Q: Which surface of the target, an HTH hxlR-type domain-containing protein, does this nanobody cover?

The target sequence is: MEKVKTESFVLCPKFEKSFSILGKKWNGLIIDVLLERGPQRFGELKEKIPMLSDRVLVERLKELEAEGIITKAVRCGEGNRLEYFLTEKGEDLQLAMEQIQHWAEKWVKDEECS

The starting nanobody is: QVQLVESGGGLVQAGGSLRLSCAASGATLSNYLFTWFRQAPGKEREFVAAVGWDDGDTTYLPSVKGRFTISRDNAKNTVYLQMSSLKPEDTAVYYCGGRDYSRYRTGKPSRYWGQGTQVTVSS

Here is the predicted structure of the unmutated complex.
């Protein structure tokens, strides 16, 4: 928890950067799917987040990869199958995501979700 | 809670082979993904290969595909990394990691690490 130490507040640059990533709706949902289901192909992510367009998913996967949160690897077998999975940096978001989910479970009402 | 113990590291000449083992104990391994990572001095930990415990599906860092093989033995609760055609740039501490996907949303840790085993490839 960040503490304000003086009358002149200074926003933590690392925390600001973290929210430039996590503050985007689709980034958090992609991370959530990968935390729950493990490595996913592009089509499998689309199936689990159907409201997300192909173009936006491509963009968000590139962004998450550029931030070092996910990476691509080659699945062994016939064909060139790429899967996306969390790096160690990405996996370290698990407990933070769980705390956000706990907060949401406590405070977000069912009627707000339609 | 799973405990992971790596073994099989050592000093090897370029072009040589090593087999790393990761013995898992203390838990049922369904829903686990096992991953080998490596960390060279001054670098971040790097993904090497992964195997799904349930389905046996494998994934590799492109630079090691064809040289390294990850596998698991269900009867022995052990994951292996067979490394062949080793190069000096493969020198690193190799860590076995296990991720229990059933632990997400429980508030409990789901990632488990071994202690690491040193691999040194001399030219």
């Amino acid at each position: 928890m960040e503490k304000v130490k003086t009358e002149s507040f200074v926003l933590c640059p690392k925390f600001e950067k973290s929210f430039s990533i996590l503050g985007k709706k689709w980034n958090g949902l992609i991370i959530d799917v990968l935390l729950e289901r493990g490595p996913q192909r592009f089509g499998e992510l689309k199936e689990k987040i159907p409201m997300l367009s192909d173009r936006v998913l491509v963009e968000r996967l590139k962004e998450l990869e550029a931030e070092g949160i996910i990476t691509k690897a080659v699945r062994c077998g016939e064909g060139n199958r790429l899967e996306y999975f969390l790096t160690e940096k990405g996996e370290d978001l698990q407990l933070a995501m769980e705390q956000i989910q706990h907060w949401a479970e406590k405070w977000v009402k069912d009627e707000e979700c339609s | 809670q799973v405990q992971l113990v790596e073994s099989g590291g050592g000093l090897v000449q370029a072009g040589g082979s090593l087999r790393l083992s990761c013995a898992a104990s203390g838990a049922t391994l369904s829903n686990y993904l096992f991953t080998w990572f490596r960390q060279a001095p001054g670098k971040e930990r790097e993904f090497v290969a992964a195997v799904g415990w349930d389905d046996g599906d494998t994934t590799y860092l492109p630079s090691v595909k064809g040289r390294f093989t990850i596998s698991r033995d269900n009867a022995k609760n052990t994951v292996y990394l067979q490394m062949s055609s080793l190069k000096p740039e493969d020198t690193a501490v190799y860590y076995c990691g296990g991720r229990d996907y059933s632990r997400y949303r429980t508030g409990k840790p789901s990632r488990y690490w071994g202690q690491g085993t040193q691999v040194t490839v001399s030219s």

A: It covers a largely acidic helical face, including target E36, E91, Q94 and E98, mainly with CDR3. CDR2 and nearby framework residues lie against the target's strands around V74, R75 and F85. Numbering is sequential along each chain, not an antibody scheme. All structures and binding effects here are computed, not measured.

Q: The first step is Y104->K in CDR3. The tyrosine hydrogen-bonds to target D32 and Q101 and rests against L35, E36, Q94 and E98. Does the binder become less sticky?

A: No, it is predicted to become stickier, and this variant becomes the reference. The lysine has no steady partner, but binder P109 now touches target L95, and S110 adds a backbone hydrogen bond to Q94. Perhaps the loop settles better without the ring, and positive charge suits this acidic face.

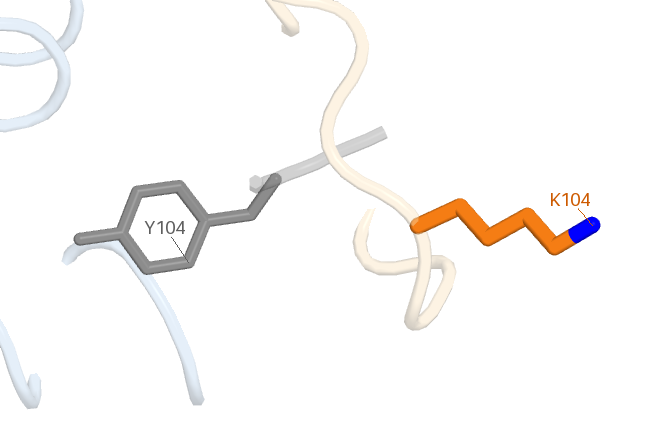
Y104->K, with the old binder laid onto the new pose, shows the old side chain in gray and the new in orange, with no target residue (otherwise blue) close enough to draw. In every panel, a dashed line is a polar contact in that particular model; the text goes by what most predictions agree on, which may be fewer bonds.

Q: Binder G107, in CDR3, only grazes target L95 and E98. Should I prioritize G107->N?

A: No, predicted binding falls sharply, and no reliable bound arrangement emerges. The loop may need glycine's small size or its unusual backbone freedom.

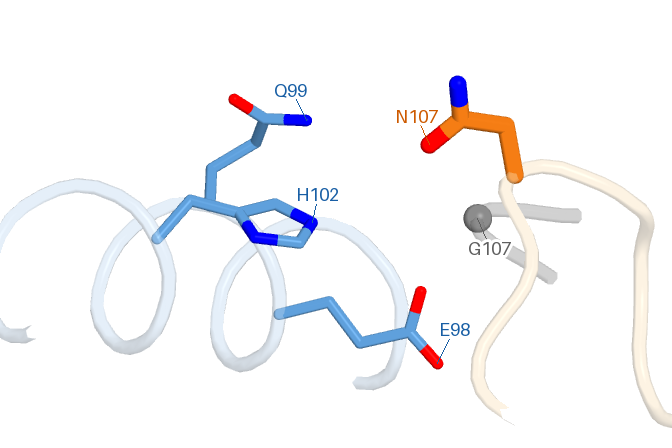
G107->N is laid onto the earlier design's pose beside target E98, Q99 and H102.

Q: How would you categorize G107->Y, at that same lightly touching position?

A: Strongly affinity-reducing in the prediction, with no trustworthy pose. A ring offers more surface for packing, but there is probably no room for it.

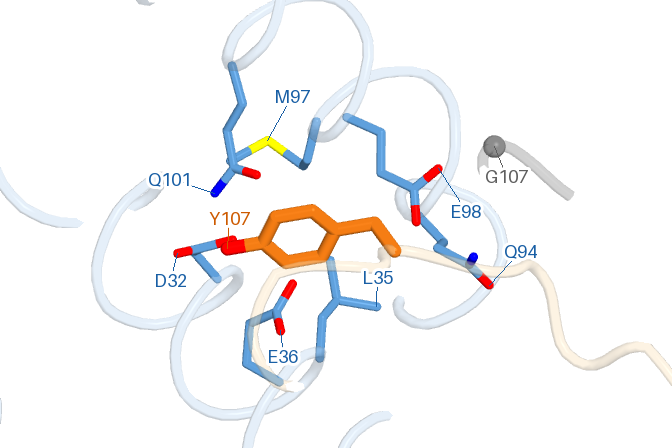
G107->Y is laid onto the earlier design's pose among target residues including L35, Q94, M97 and E98.

Q: Binder K108, in CDR3, hydrogen-bonds to target Q94 through its backbone. With K108->N, should we expect improvement?

A: No, expect a decline. The backbone bond survives, so the contacts don't explain it. Losing a positive charge near an acidic surface is one possible cause.

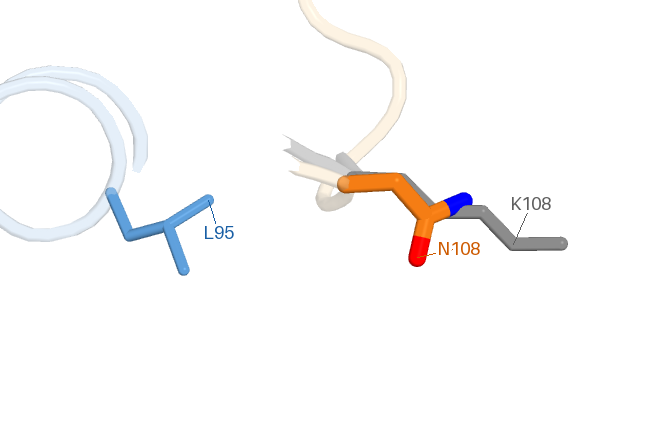
K108->N is shown with target L95.

Q: Binder R99, also in CDR3, hydrogen-bonds to the backbone of target L35. Is binding better after R99->F?

A: It is predicted to be much worse, and the binder's placement becomes uncertain. Phenylalanine has neither a charge nor a side-chain donor for that bond, which likely matters here.

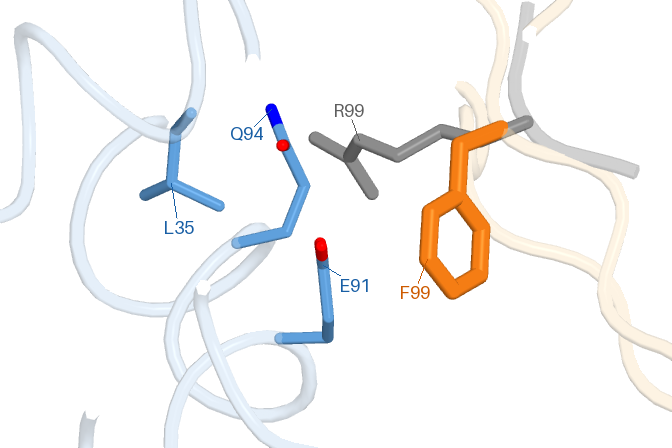
R99->F is shown with target L35, E91 and Q94.

Q: In CDR3, S110 hydrogen-bonds to target Q94 through both backbone and side chain. Does S110->G make the binder less sticky?

A: Yes, far less sticky by prediction, with no dependable pose. Glycine removes the hydroxyl and adds flexibility, and either could loosen the hold on Q94.

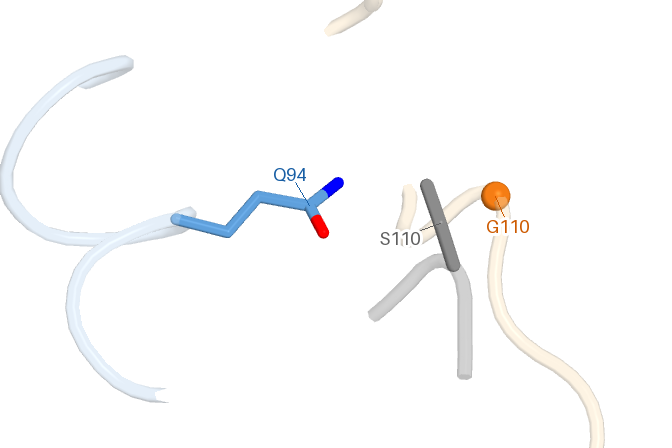
S110->G is shown with target Q94.

Q: The CDR3 residue Y101 lies against target E36, R37 and G38. Is Y101->D one to prioritize?

A: No, computed binding drops steeply and no convincing complex forms. Aspartate probably cannot replace the ring's broad packing, and it brings negative charge close to E36.

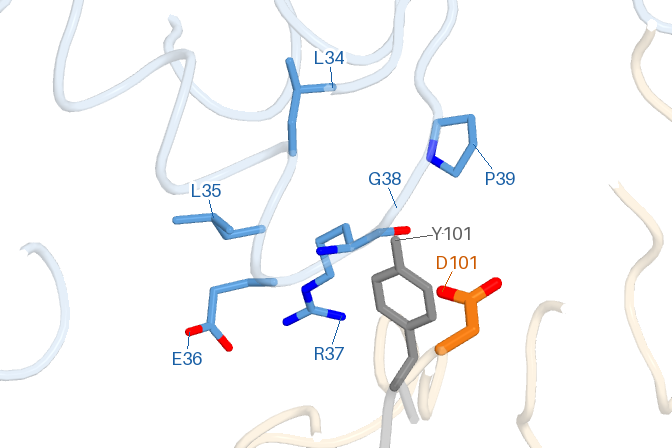
Y101->D is laid onto the earlier design's pose along target L34 through P39.

Q: Back at binder R99, with its bond to the target L35 backbone, which category fits R99->K?

A: Affinity-reducing, as modelled. Lysine keeps that bond and forms a salt bridge with target E91, but binder K108 and S110 lose their backbone bonds to Q94. Arginine's broader head may support the surrounding loop in a way that charge alone cannot.

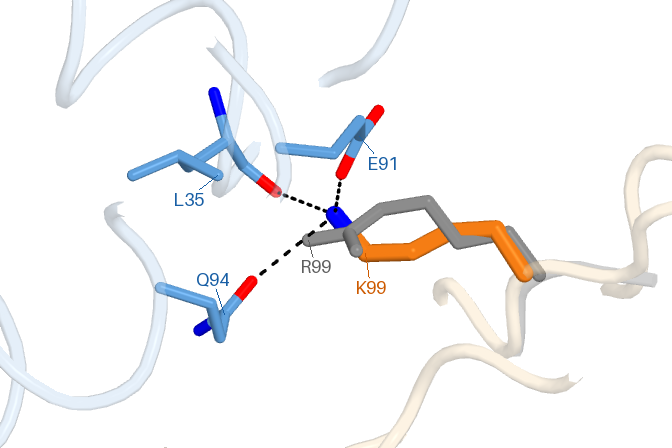
R99->K is shown with target L35, E91 and Q94.

Q: In the reference, CDR3's R105 touches and hydrogen-bonds to target Q101. Should we expect R105->H to help?

A: No, expect a large decline, with no well-defined pose. Histidine is shorter and mostly uncharged, so it may fail to reach Q101, and its ring may fit poorly.

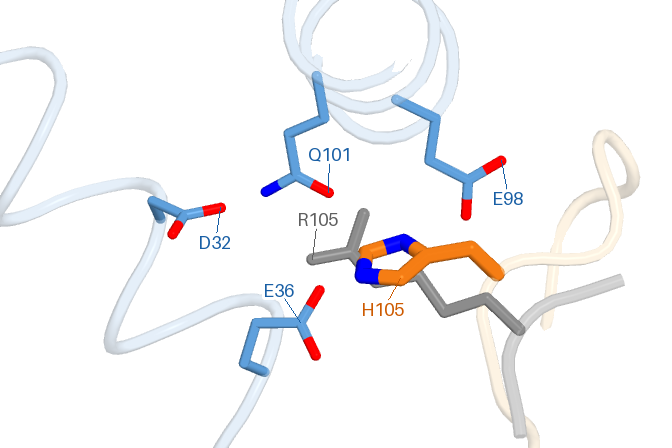
R105->H is shown with target D32, E36, E98 and Q101.

Q: Is binding better after G107->Q, where the binder's glycine just brushes target L95 and E98?

A: No, the prediction is far worse, again without a settled pose. Asparagine, tyrosine and glutamine all fare alike, which suggests that this spot needs glycine's compactness or backbone shape.

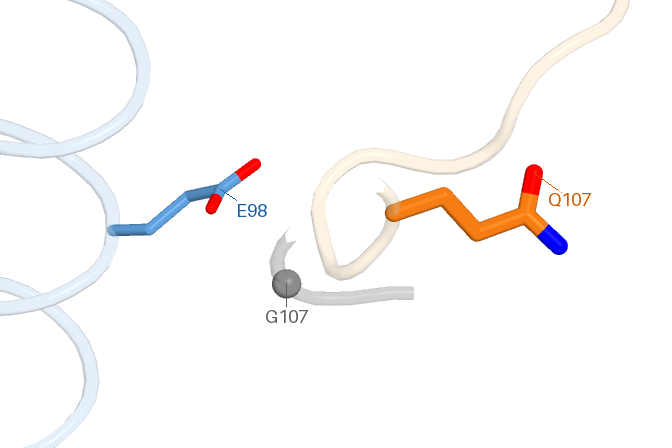
G107->Q is laid onto the earlier design's pose next to target E98.

Q: In CDR2, T58 makes a backbone-to-backbone hydrogen bond with target C76. Does T58->M cost any stickiness?

A: No, the binder is predicted to get stickier, and the reference now carries Y104->K + T58->M. Methionine preserves the bond and also packs against C76. Its flexible, nonpolar side chain plausibly suits the cysteine.

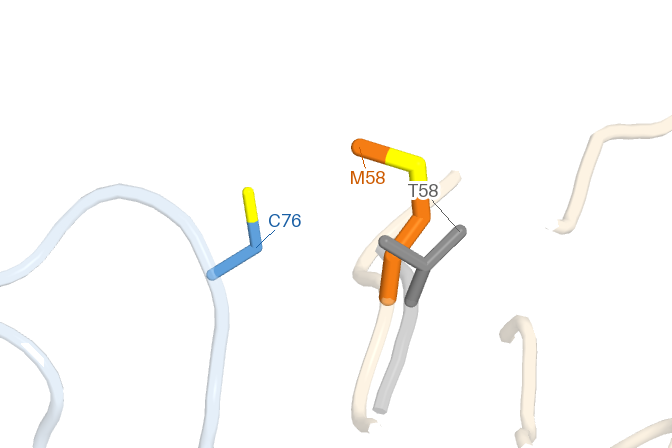
T58->M is shown with target C76.

Q: In this reference, binder R99 has a salt bridge to target E91 as well as its L35 bond. Should I prioritize R99->K on this background?

A: No, predicted binding falls a long way. Lysine keeps both interactions and adds a hydrogen bond to Q94, but binder K108 lets go of Q94 and P109 of L95. Binder R105 shifts from target E105 toward D32 and E36. The cost seems to lie in a rearranged loop.

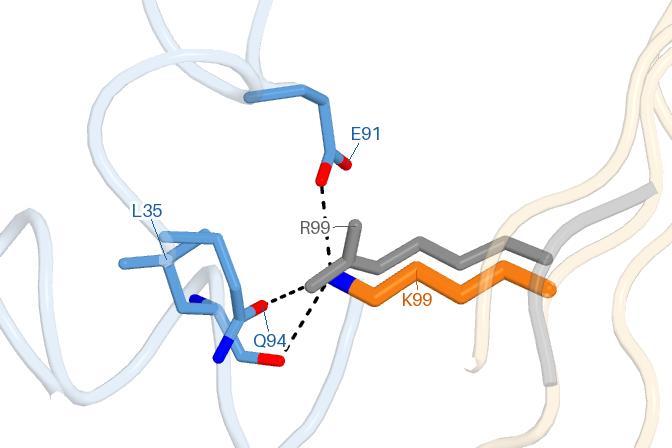
R99->K is shown on the M58 background with target L35, E91 and Q94.

Q: CDR2's T59 touches target A73, V74, R75 and F85 and hydrogen-bonds to E83. How do you categorize T59->Y?

A: Affinity-enhancing in the prediction, so it joins the reference. Tyrosine gives up the E83 hydrogen bond and packs against R75, E83 and F85, while binder K104 gains a hydrogen bond to the target E36 backbone. A broad ring likely covers these strand side chains better than threonine does.

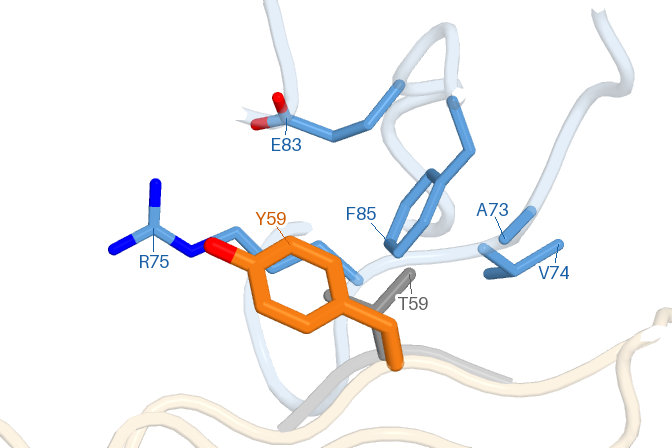
T59->Y is shown with target A73, V74, R75, E83 and F85.

Q: Binder K104 now has that backbone bond and a salt bridge with target E36. Should we expect improvement from the reversal, K104->Y?

A: No, a decline is expected. Tyrosine bonds to target D32 and packs on L35, E36, Q94 and E98, yet binder R105 loses its salt bridge to E105, P109 leaves L95, and S110 loses its backbone bond to Q94. This mirrors the first step and suggests that the ring's contacts come at its neighbors' expense.

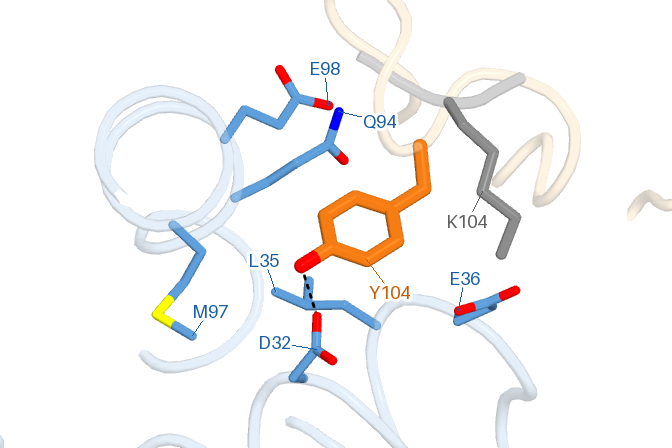
K104->Y is shown with target D32, L35, E36, Q94, M97 and E98.

Q: With Y59 in place, binder R99 still bonds to target L35, and it packs and pairs with E91. Is binding better after R99->K here?

A: No, it is modelled as worse. The L35 bond and E91 salt bridge persist, but binder K104 loses its bond to the E36 backbone, and R105 trades its links to E98 and E105 for D32 and E36. On each background, lysine appears to unsettle the rest of CDR3.

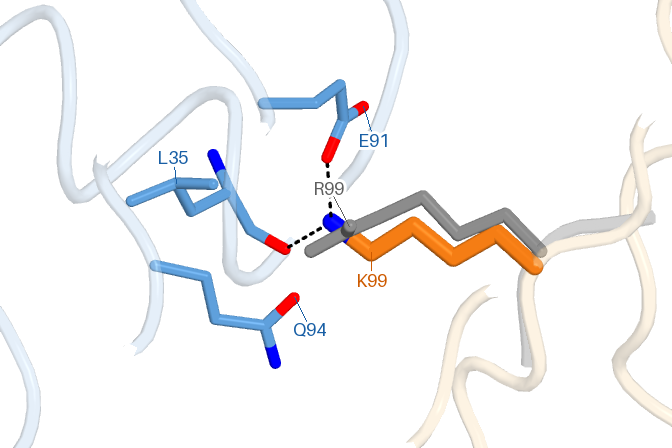
R99->K is shown on the Y59 background with target L35, E91 and Q94.

Q: D57 in CDR2 forms a salt bridge with target R75. Is the D57->G variant less sticky?

A: No, it is predicted to be about equally sticky, and the reference keeps D57. Glycine hardly reaches R75, but binder D55 takes over the salt bridge and Y59 adds a hydrogen bond to R75, which probably compensates.

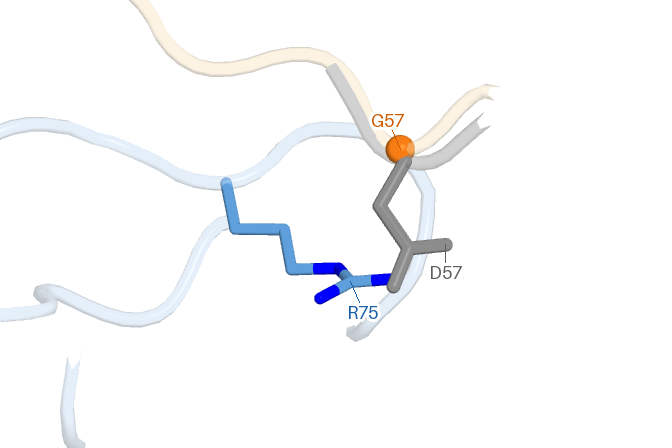
D57->G is shown with target R75.

Q: Binder R105 now lies along target E98 and Q101, with a backbone bond to E98, a hydrogen bond to Q101 and a salt bridge to E105. Should I prioritize R105->G?

A: No, predicted binding falls. Only the backbone bond remains. Together with the histidine result, this suggests that the position benefits from arginine's reach and charge.

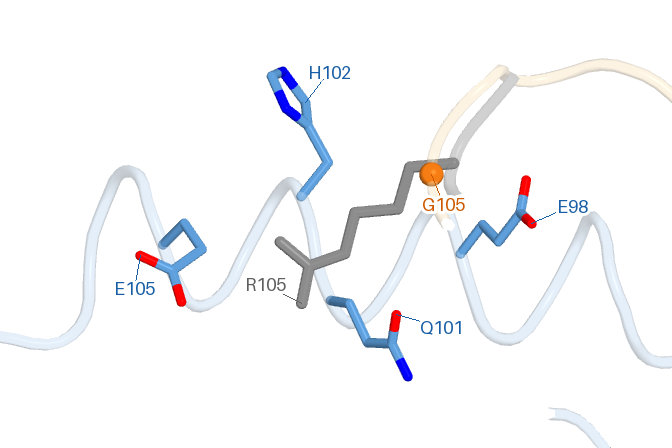
R105->G is shown with target E98, Q101, H102 and E105.

Q: Which design comes out best overall?

A: The one carrying Y104->K + T58->M + T59->Y. It is predicted to bind far better than the start, with a confidently modelled interface.

Its sequence is: QVQLVESGGGLVQAGGSLRLSCAASGATLSNYLFTWFRQAPGKEREFVAAVGWDDGDMYYLPSVKGRFTISRDNAKNTVYLQMSSLKPEDTAVYYCGGRDYSRKRTGKPSRYWGQGTQVTVSS

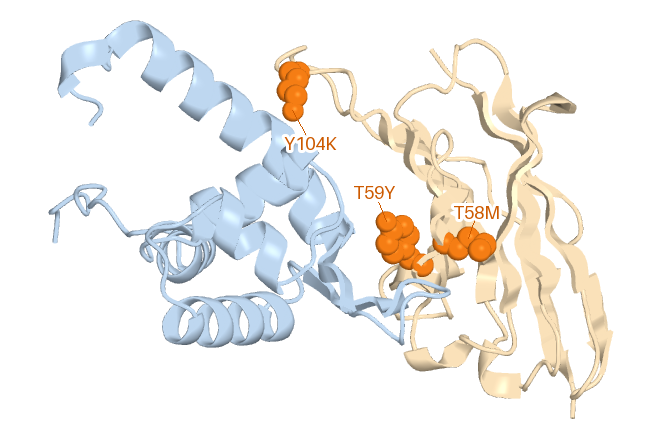
The final complex has the target in pale blue, the binder in pale orange and the side chains that differ from the start as orange spheres.

Q: So what does this target want from a binder?

A: On the acidic helices, the predictions favor a positively charged CDR3 that holds its shape. That means arginine at binder 99 for target L35 and E91, lysine at 104 for E36, and arginine at 105 for Q101 and E105. They also favor keeping Y101 against target R37 and G38, glycine at 107, and K108 and S110 at target Q94.

Along the strands, they favor packing, with binder M58 on target C76 and Y59 on R75, E83 and F85. The charge at binder 57 looks dispensable with D55 nearby. Framework contacts, such as binder F47 with target F85 and Y60 with V74, persist but are untested.

The predictions argue against bulk at binder 107, an acid at 101, glycine at 110, tyrosine at 104 and removing CDR3's positive charges. Even lysine for arginine at 99 is disfavored, so judge a mutation by what happens to the whole loop as well as by its own contacts.